The target is a putative pterin-4-alpha-carbinolamine dehydratase from bacteria, a member of an enzyme family best known for helping to recycle the tetrahydrobiopterin cofactor. The chain studied here may be one domain of the full protein.

Target sequence: MEKMKELDNNWIFEENSLKRNFMFEDFNEAFDFMQKIAIEAEKINHHPSWSNTYNKLEIILTTHDTGGISELDFKLAKKIDSIFINK

The binder is a nanobody, a single antibody domain that reaches its target mostly through three loops, CDR1, CDR2 and CDR3. Its residues are numbered straight along the chain, not by an antibody scheme.

Starting binder sequence: QVQLQESGGGLVQAGGSLRLSCAASGTISSIDISGWYRQAPGKEREFVAAILSNGKLLYADSVKGRFTISRDNAKNTVYLQMNSLKPEDTAVYYCAVFVDTEDGNDLDDYWGQGTQVTVSS

Predicted starting complex, target first:
Amino acid sequence: MEKMKELDNNWIFEENSLKRNFMFEDFNEAFDFMQKIAIEAEKINHHPSWSNTYNKLEIILTTHDTGGISELDFKLAKKIDSIFINK
Amino acid sequence: QVQLQESGGGLVQAGGSLRLSCAASGTISSIDISGWYRQAPGKEREFVAAILSNGKLLYADSVKGRFTISRDNAKNTVYLQMNSLKPEDTAVYYCAVFVDTEDGNDLDDYWGQGTQVTVSS
């Protein structure tokens, strides 16, 4: 299993949010990825704002109550990176 | 395990400056993210700034241009330079580090005890 040493460089910090775009071969791959994220999001009770169109997925992480990046946003971003690299 | 020691808080007049320090000790080789959060009375703890292991810097919009996060790797210390302070910056400031888990799939968070910053008008 590959170790992640840092957040992926494709996470962009914008509008007090962490944002990353993903592209897959087809809808099934995009949806499978989202399902794995959903499992982790439920475990920590912290959920992404995301949109999916066919093989494209945009993920936005932020915590509205704090107006920015909470610890949960960093933790979820790390899990998303790990799921992506190990898909 | 990581232990964090914060210093540099205090009372300052509006428009003034303070520099916070956070010294990390223990098992520090896997620190991925170091950052600062703050909590004002009656409010939720909020993000202030972070520095990633690759040097990338993140700032909350409310402090951008006034605060600067930096790191001295030789001392395992993270700093928050706070300039142009406003009464709204009054809070307990917490240092936090996020350490990669052994399997690389998660982050463990460690927090300091907090240092009070009070900005008088």

Every structure and every binding outcome in this document comes from computation alone; none has been measured in a laboratory.

The site on the target has two characters. One side is a loop running from Met4 to Asn9 and on through Trp11, which offers exposed backbone, two acidic residues (Glu6 and Asp8) and the greasy side chain of Leu7. The other is a helical face where Phe74 sits among Lys75, Lys78 and Lys79, with Glu71 and Ser82 close by. Phe13 and Leu18, on neighboring strands, add to the hydrophobic patch around Phe74. In the starting design, CDR2 covers the loop and the phenylalanines, while CDR3 lies along the lysine-rich helix.

The first trial makes two mutations, L58F in CDR2 and G104A in CDR3. The pair ranks far worse than the template, which stays unchanged. In the template, the binder's Leu58 nestles against the target's Phe13 and Phe74, and Gly104 only skims Lys3, Met4, Lys78 and Ser82. The variant cannot be placed with confidence, so its new contacts are unknown. Phenylalanine is bulkier and stiffer than leucine and may fit this spot poorly, though the change at Gly104 could also contribute.

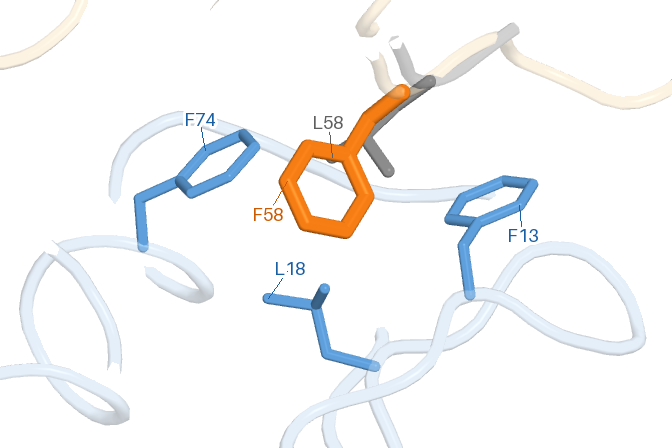
L58F near the target's Phe13, Leu18 and Phe74, with the old side chain in gray, the new one in orange and the target's residues in blue. Each close-up shows one of several predicted models, with close polar atoms joined by dashes; the discussion ignores those that don't recur across predictions.

The second trial joins F98H and G104S, both in CDR3. It is computed to be strongly unfavorable, and the template is kept. The binder's Phe98 lies against the target's Glu71 and Phe74, giving CDR3 a hydrophobic hold on the helix. Histidine is smaller and more polar, so it probably offers Phe74 a weaker partner. The model gives no reliable placement for the variant, and the two mutations cannot be told apart.

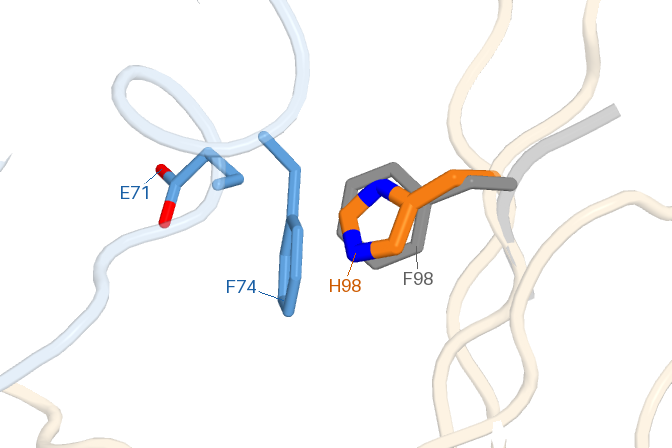
F98H, laid onto the earlier design's pose, beside the target's Glu71 and Phe74.

Next come I33T in CDR1 and N54Y in CDR2. Together they are expected to reduce affinity greatly, so the template stands. Ile33 touches the target's Leu7 and Phe74, while Asn54 hydrogen-bonds to Asn9. Threonine is less hydrophobic than isoleucine, and tyrosine is much larger than asparagine; either difference may matter. With no dependable model of the variant, the contacts cannot say which does.

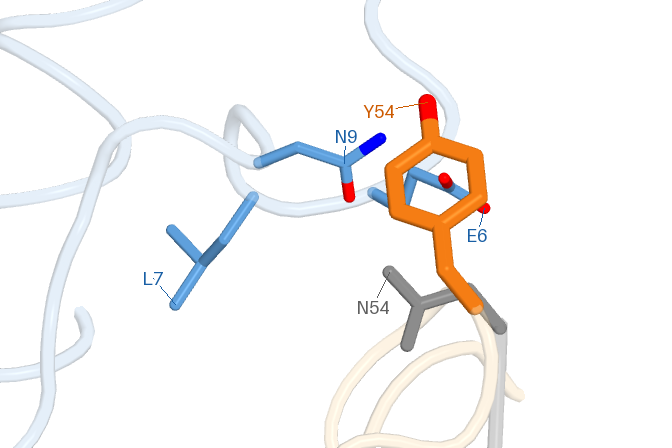
N54Y, laid onto the earlier design's pose, near the target's Glu6, Leu7 and Asn9.

The fourth trial pairs S53G in CDR2 with L107K in CDR3, and it ranks far worse than the template, which is retained. Ser53 makes only light contact with the target's Lys5 and Glu6. Leu107 is more deeply engaged, resting against Phe74, Lys75 and Lys78. A lysine there brings positive charge toward two target lysines, and repulsion is a likely part of the loss. The variant's own interface is not resolved with confidence.

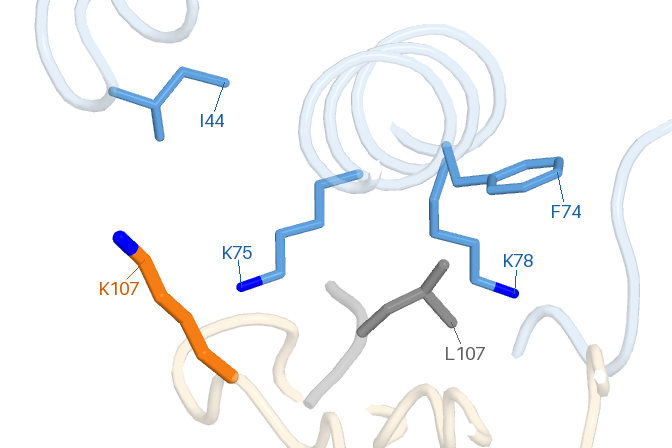
L107K, laid onto the earlier design's pose, with the target's Ile44, Phe74, Lys75 and Lys78.

A single mutation follows in CDR3: D100L. It is computed to be highly unfavorable, and because it stands alone, the effect belongs to this position. The binder's Asp100 touches the target's Lys5 and forms a salt bridge with Lys78. Leucine can make neither a salt bridge nor a side-chain hydrogen bond, and a greasy side chain probably suits such polar surroundings badly. The variant has no trustworthy pose, and the template carries on.

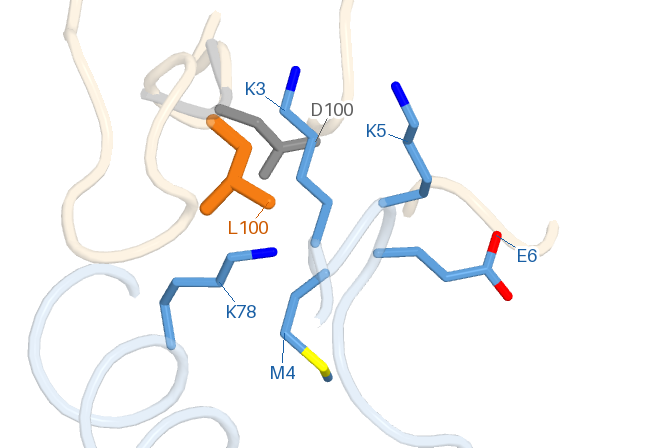
D100L, laid onto the earlier design's pose, among the target's Lys3, Met4, Lys5, Glu6 and Lys78.

The sixth trial returns to two familiar positions with L58Y and D100E. The pair ranks worse than the template, though less drastically than the trials before it, and is not adopted. Leu58 still faces the target's Phe13 and Phe74 in the template, and Asp100 still bridges to Lys78. Glutamate keeps the negative charge but is longer; tyrosine places a large, partly polar ring where leucine was. The ring may be the harder change to accommodate, but the variant's placement is too uncertain to settle the matter.

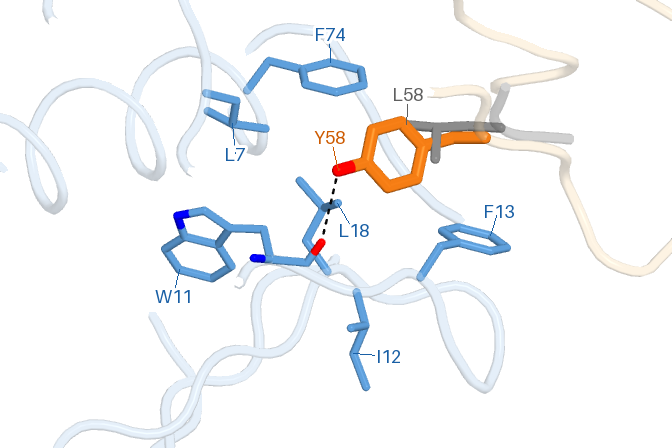
L58Y near the target's Leu7, Trp11, Ile12, Phe13, Leu18 and Phe74.

Now two neighbors in CDR2 change together, L58M and Y59D. This pair ranks better than the template and becomes the new one. Met58 keeps the contacts with the target's Phe13 and Phe74 and adds Leu18. Residue 59 has only slight contact with Phe13 and Asn16, both as tyrosine and as aspartate. Elsewhere, the binder's Tyr37 loses its contact with Ser70. Methionine's flexible, hydrophobic chain may suit this greasy patch, but the gain is shared with Y59D.

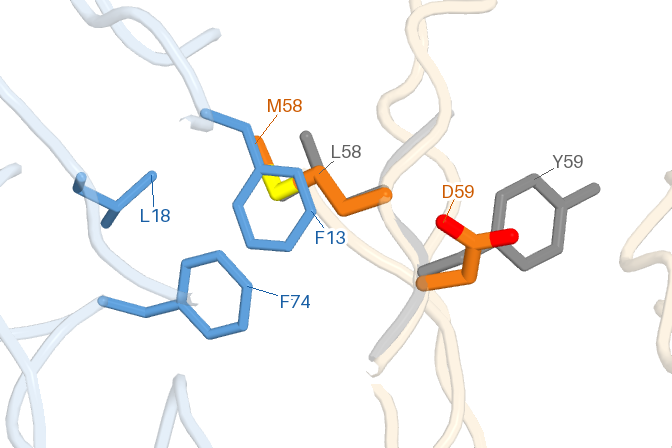
L58M and Y59D, with the target's Phe13, Leu18 and Phe74.

The eighth trial makes S53V and K56Q, also in CDR2. It is computed to be favorable, and both mutations are carried forward. Ser53 had hydrogen-bonded to the target's Glu6; Val53 keeps contact with that residue but gives up the bond. Lys56 had bonded to the backbone of Trp11, whereas Gln56 is modelled making only light contact with Trp11, Ile12 and Phe13. The binder's Phe47 gains Gly68, while Ile33 loses Leu7. On balance these contacts do not explain the improvement, and neither mutation can claim it.

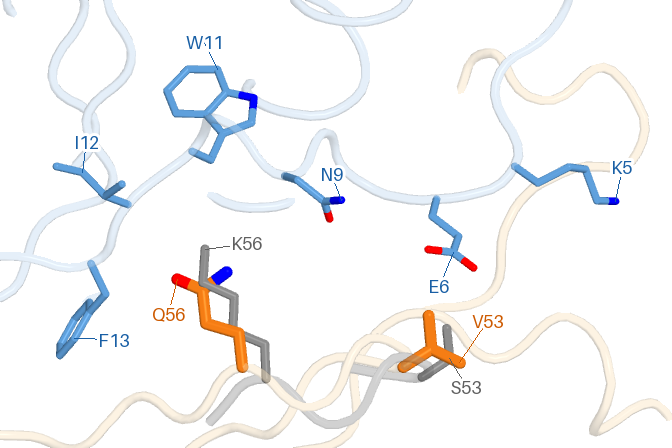
K56Q and S53V near the target's Lys5, Glu6, Asn9, Trp11, Ile12 and Phe13.

On this new template, the next trial tests Q56P in CDR2 with G104L in CDR3. It ranks far worse, and the template is unchanged. Gln56 lies lightly over the target's Trp11, Ile12 and Phe13; Gly104 is close to Met4 and Lys78 without pressing on either. Proline stiffens the backbone and has no polar side chain, while leucine puts bulk where there was none. Either could disturb its loop, but no confident structure shows which is to blame.

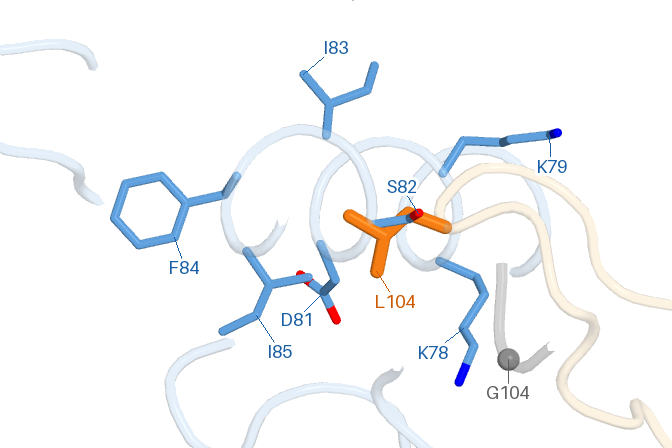
G104L, laid onto the earlier design's pose, with the target's Lys78, Lys79, Asp81, Ser82, Ile83, Phe84 and Ile85.

The tenth trial is a single mutation in CDR2, L52R. It ranks better and becomes the template. Leu52 had only a hydrophobic contact with the target's Leu7. Arg52 keeps contact with that residue and also hydrogen-bonds to the backbone of Leu7, Asp8 and Trp11. Meanwhile Met58 lets go of Leu18. The likely reason for the gain is that arginine, long and rich in hydrogen-bonding groups, can use exposed backbone that leucine cannot.

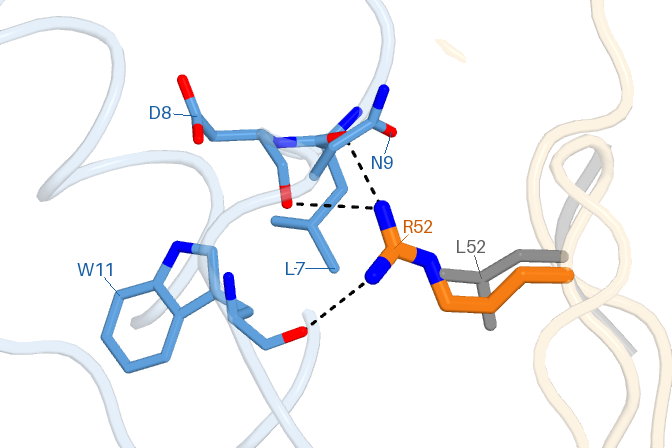
L52R with the target's Leu7, Asp8, Asn9 and Trp11.

What if both CDR2 positions go back to leucine? The next trial does this with R52L and M58L, and the result is expected to reduce affinity severely. The template stays. Leu52 now touches only the target's Asp8, and all of arginine's backbone hydrogen bonds are gone. Leu58 still meets Phe13 and Phe74. Ile33 recovers its contact with Leu7, but Gln56 loses a hydrogen bond to the backbone of Trp11. The lost polar contacts on the loop are a reasonable explanation, though the share due to M58L remains open.

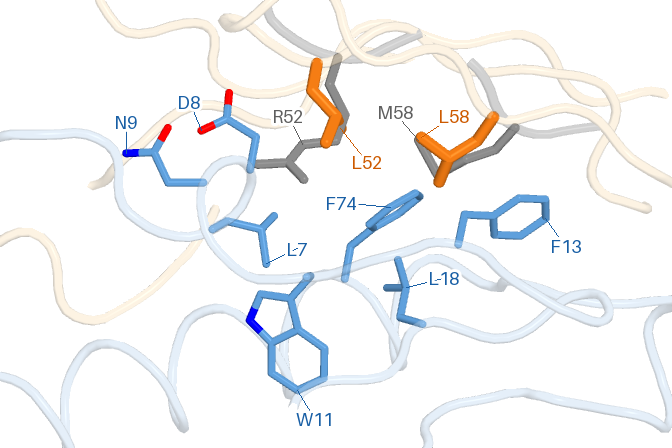
R52L and M58L near the target's Leu7, Asp8, Asn9, Trp11, Phe13, Leu18 and Phe74.

The following trial sets S30F in CDR1 beside D109H in CDR3. It ranks far worse, leaving the template as it was. Ser30 has only a glancing contact with the target's Met4, while Asp109 forms a salt bridge with Lys75. Histidine lacks aspartate's negative charge and so cannot replace that pairing, which may account for part of the loss. The bulky Phe30 could matter too, and the variant has no reliable pose.

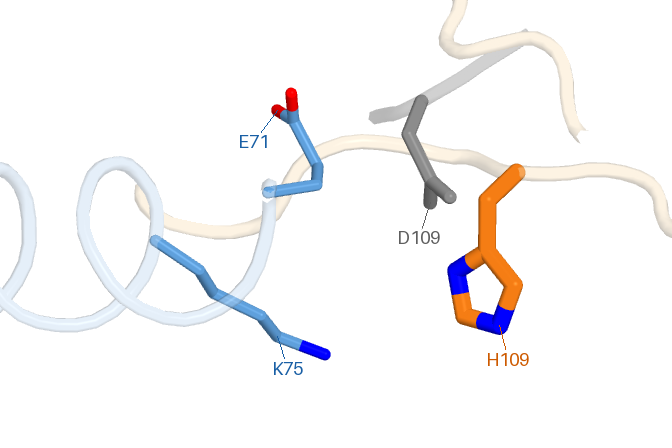
D109H near the target's Glu71 and Lys75.

Trial thirteen combines D32Q in CDR1 with L107M in CDR3, and it is computed to be strongly unfavorable, so neither is kept. Gln32 still touches the target's Glu6 but loses the hydrogen bond Asp32 makes to the backbone of Leu7. Met107 holds on to Lys78 alone, where Leu107 also reaches Phe74 and Lys75. Val53 loses Glu6 as well. The thinner set of contacts agrees with the poorer ranking, without dividing the blame.

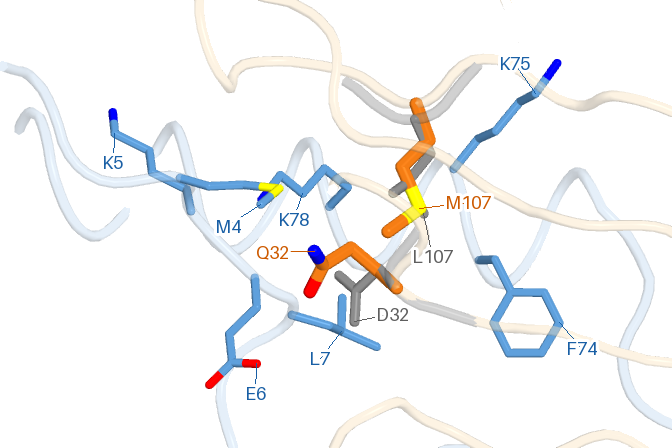
L107M and D32Q with the target's Met4, Lys5, Glu6, Leu7, Phe74, Lys75 and Lys78.

Position 52 is tested alone next, with R52M. It ranks worse than the template, which keeps its arginine. Met52 touches the target's Leu7 and Asp8 but makes none of the backbone hydrogen bonds of Arg52. The surroundings adjust: Asn54 trades its hydrogen bond to Asn9 for one from its own backbone to Asp8, Gln56 bonds to the backbone of Phe13, and Asp32 loses its bond to the backbone of Leu7. Length and flexibility alone apparently do not replace arginine's polar groups.

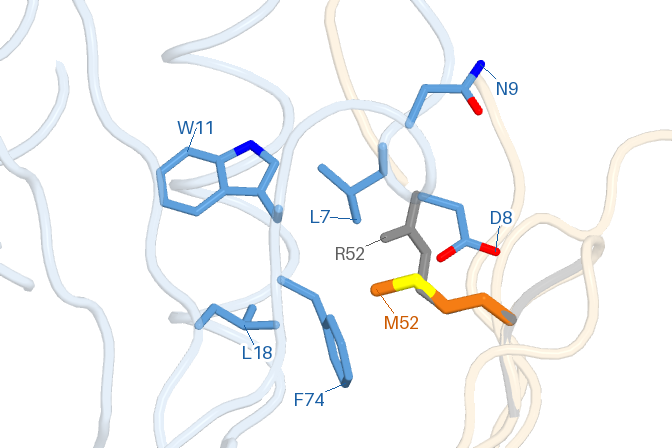
R52M among the target's Leu7, Asp8, Asn9, Trp11, Leu18 and Phe74.

D106S, a lone mutation in CDR3, comes next. It ranks about level with the template, and Asp106 is retained. The aspartate forms a salt bridge with the target's Lys79; Ser106 hydrogen-bonds to the same lysine instead. A small polar side chain seems sufficient here, which suggests that the charge pairing adds little to the predicted affinity.

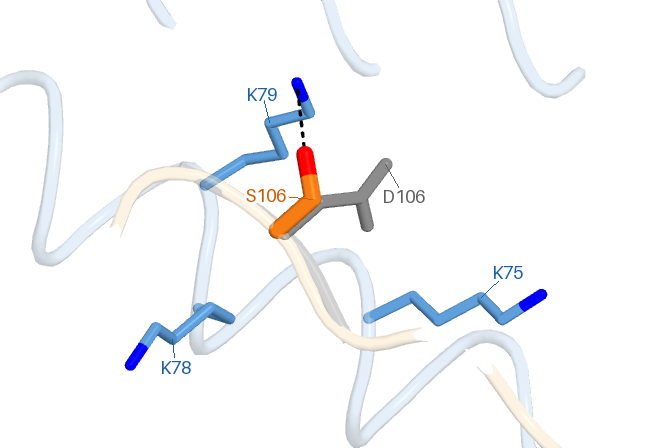
D106S near the target's Lys75, Lys78 and Lys79.

The next trial brings an aromatic ring back to CDR2 with M58F and adds E102L in CDR3. It is expected to reduce affinity sharply, and the template does not change. Met58 rests against the target's Phe13 and Phe74, while Glu102 touches Met4. The stiff ring is again a plausible problem at position 58. E102L may also contribute, and no confident placement helps to separate them.

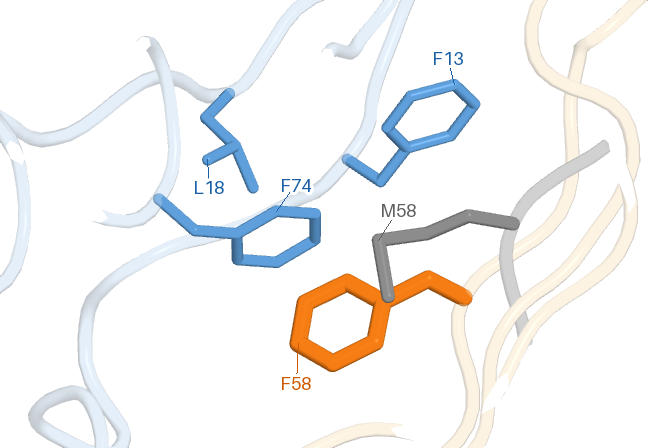
M58F with the target's Phe13, Leu18 and Phe74.

D100S then tests one CDR3 position alone. The outcome is essentially even with the template, and the mutation is not carried forward. The salt bridge between Asp100 and the target's Lys78 is given up, but Ser100 hydrogen-bonds to the backbone of Lys5. The binder's Asp32 now sits near Glu6, a pairing of like charges. Set beside D100L, this suggests that the position needs polarity more than it needs a negative charge.

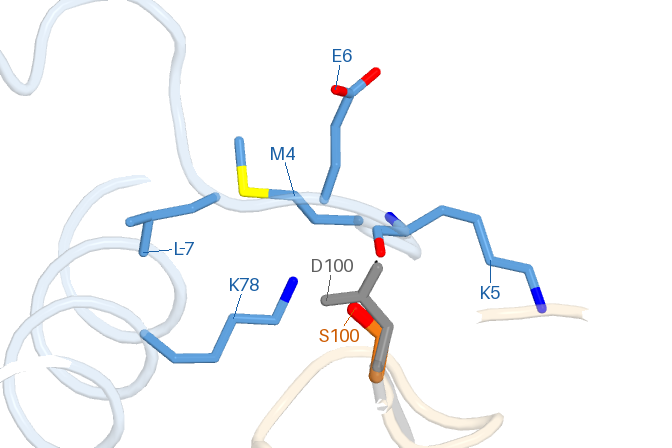
D100S near the target's Met4, Lys5, Glu6, Leu7 and Lys78.

Two adjacent CDR3 residues change in the next trial, N105D and D106S. The pair also ranks about the same as the template, which remains in place. Asp105 stays in contact with the target's Ser82 but loses the hydrogen bond made by Asn105. Ser106 makes only faint contact with Lys78 and Lys79, and the salt bridge to Lys79 is gone. These losses appear to cost little in the prediction, so this end of the loop looks tolerant.

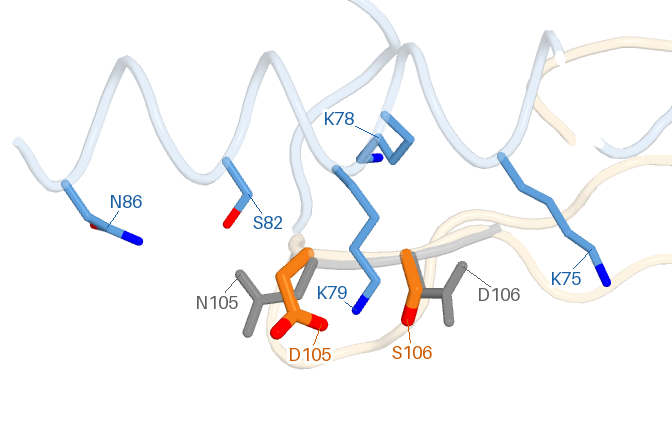
N105D and D106S with the target's Lys75, Lys78, Lys79, Ser82 and Asn86.

Trial nineteen changes F98N and E102W, both in CDR3. It ranks far worse, and the template stands. Phe98 is the residue lying against the target's Glu71 and Phe74, and Glu102 touches Met4. Asparagine is small and polar, so it probably cannot supply the hydrophobic contact Phe74 receives from phenylalanine. The large Trp102 may do harm as well; the variant's uncertain pose leaves that open.

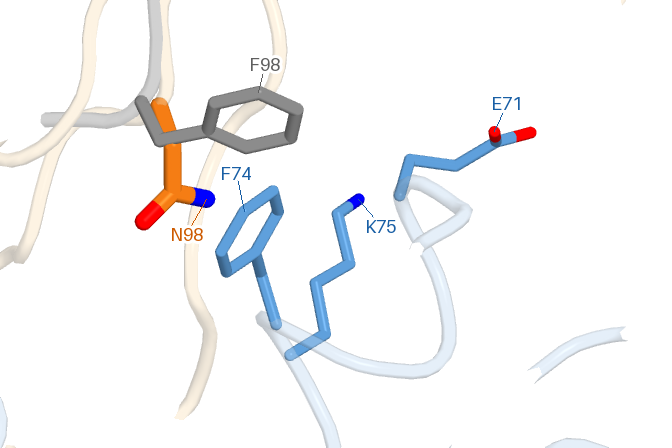
F98N, laid onto the earlier design's pose, beside the target's Glu71, Phe74 and Lys75.

The best design overall is therefore the one completed by L52R, which also carries S53V, K56Q, L58M and Y59D. It ranks far better than the starting design, and its interface is modelled with confidence.

Final binder sequence: QVQLQESGGGLVQAGGSLRLSCAASGTISSIDISGWYRQAPGKEREFVAAIRVNGQLMDADSVKGRFTISRDNAKNTVYLQMNSLKPEDTAVYYCAVFVDTEDGNDLDDYWGQGTQVTVSS

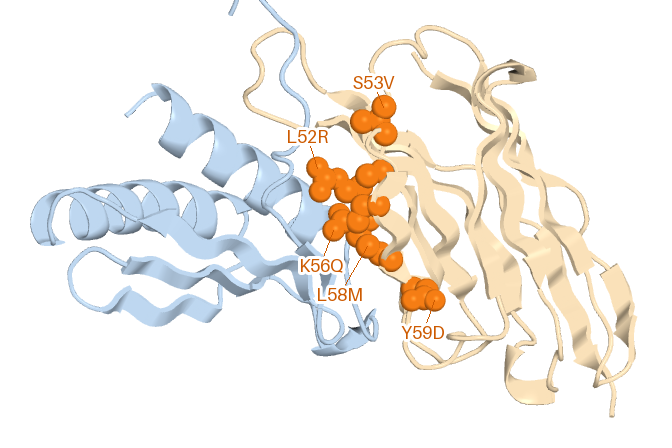
The whole final complex, with the target in pale blue, the binder in pale orange and the side chains that differ from the start as orange spheres.

Taken together, the predictions favor a binder that meets both characters of this site. Over the target's loop, position 52 wants a long side chain able to hydrogen-bond to the backbone of Leu7, Asp8 and Trp11. Arginine does this, and methionine, tested alone, is predicted to be worse. At position 58, facing Phe13 and Phe74, a flexible hydrophobic residue is favored: methionine appears in the improved designs, while phenylalanine and tyrosine appear only in losing ones. Each of those trials included a second mutation, so this lesson is likely, not proven.

On the helix, the predictions favor keeping Phe98 against Phe74 and Leu107 between Phe74 and the lysines. Polar replacements at 98, and lysine or methionine at 107, all accompany large losses, again in paired trials. Position 100 should stay polar: serine matches aspartate, while leucine alone is strongly unfavorable. An acidic residue at 109, facing Lys75, looks worth keeping, though its only test was shared with S30F. Positions 105 and 106 seem more forgiving, as long as they remain small and polar.

What to avoid is mainly added positive charge beside Lys75 and Lys78, greasy side chains at position 100, and stiff rings at position 58. Gly104 also looks best left alone, since alanine, serine and leucine there each coincide with a large loss, but never as the only change. The parts played by S53V, K56Q and Y59D, and by positions 33, 54 and 102, remain unresolved until each is tested separately.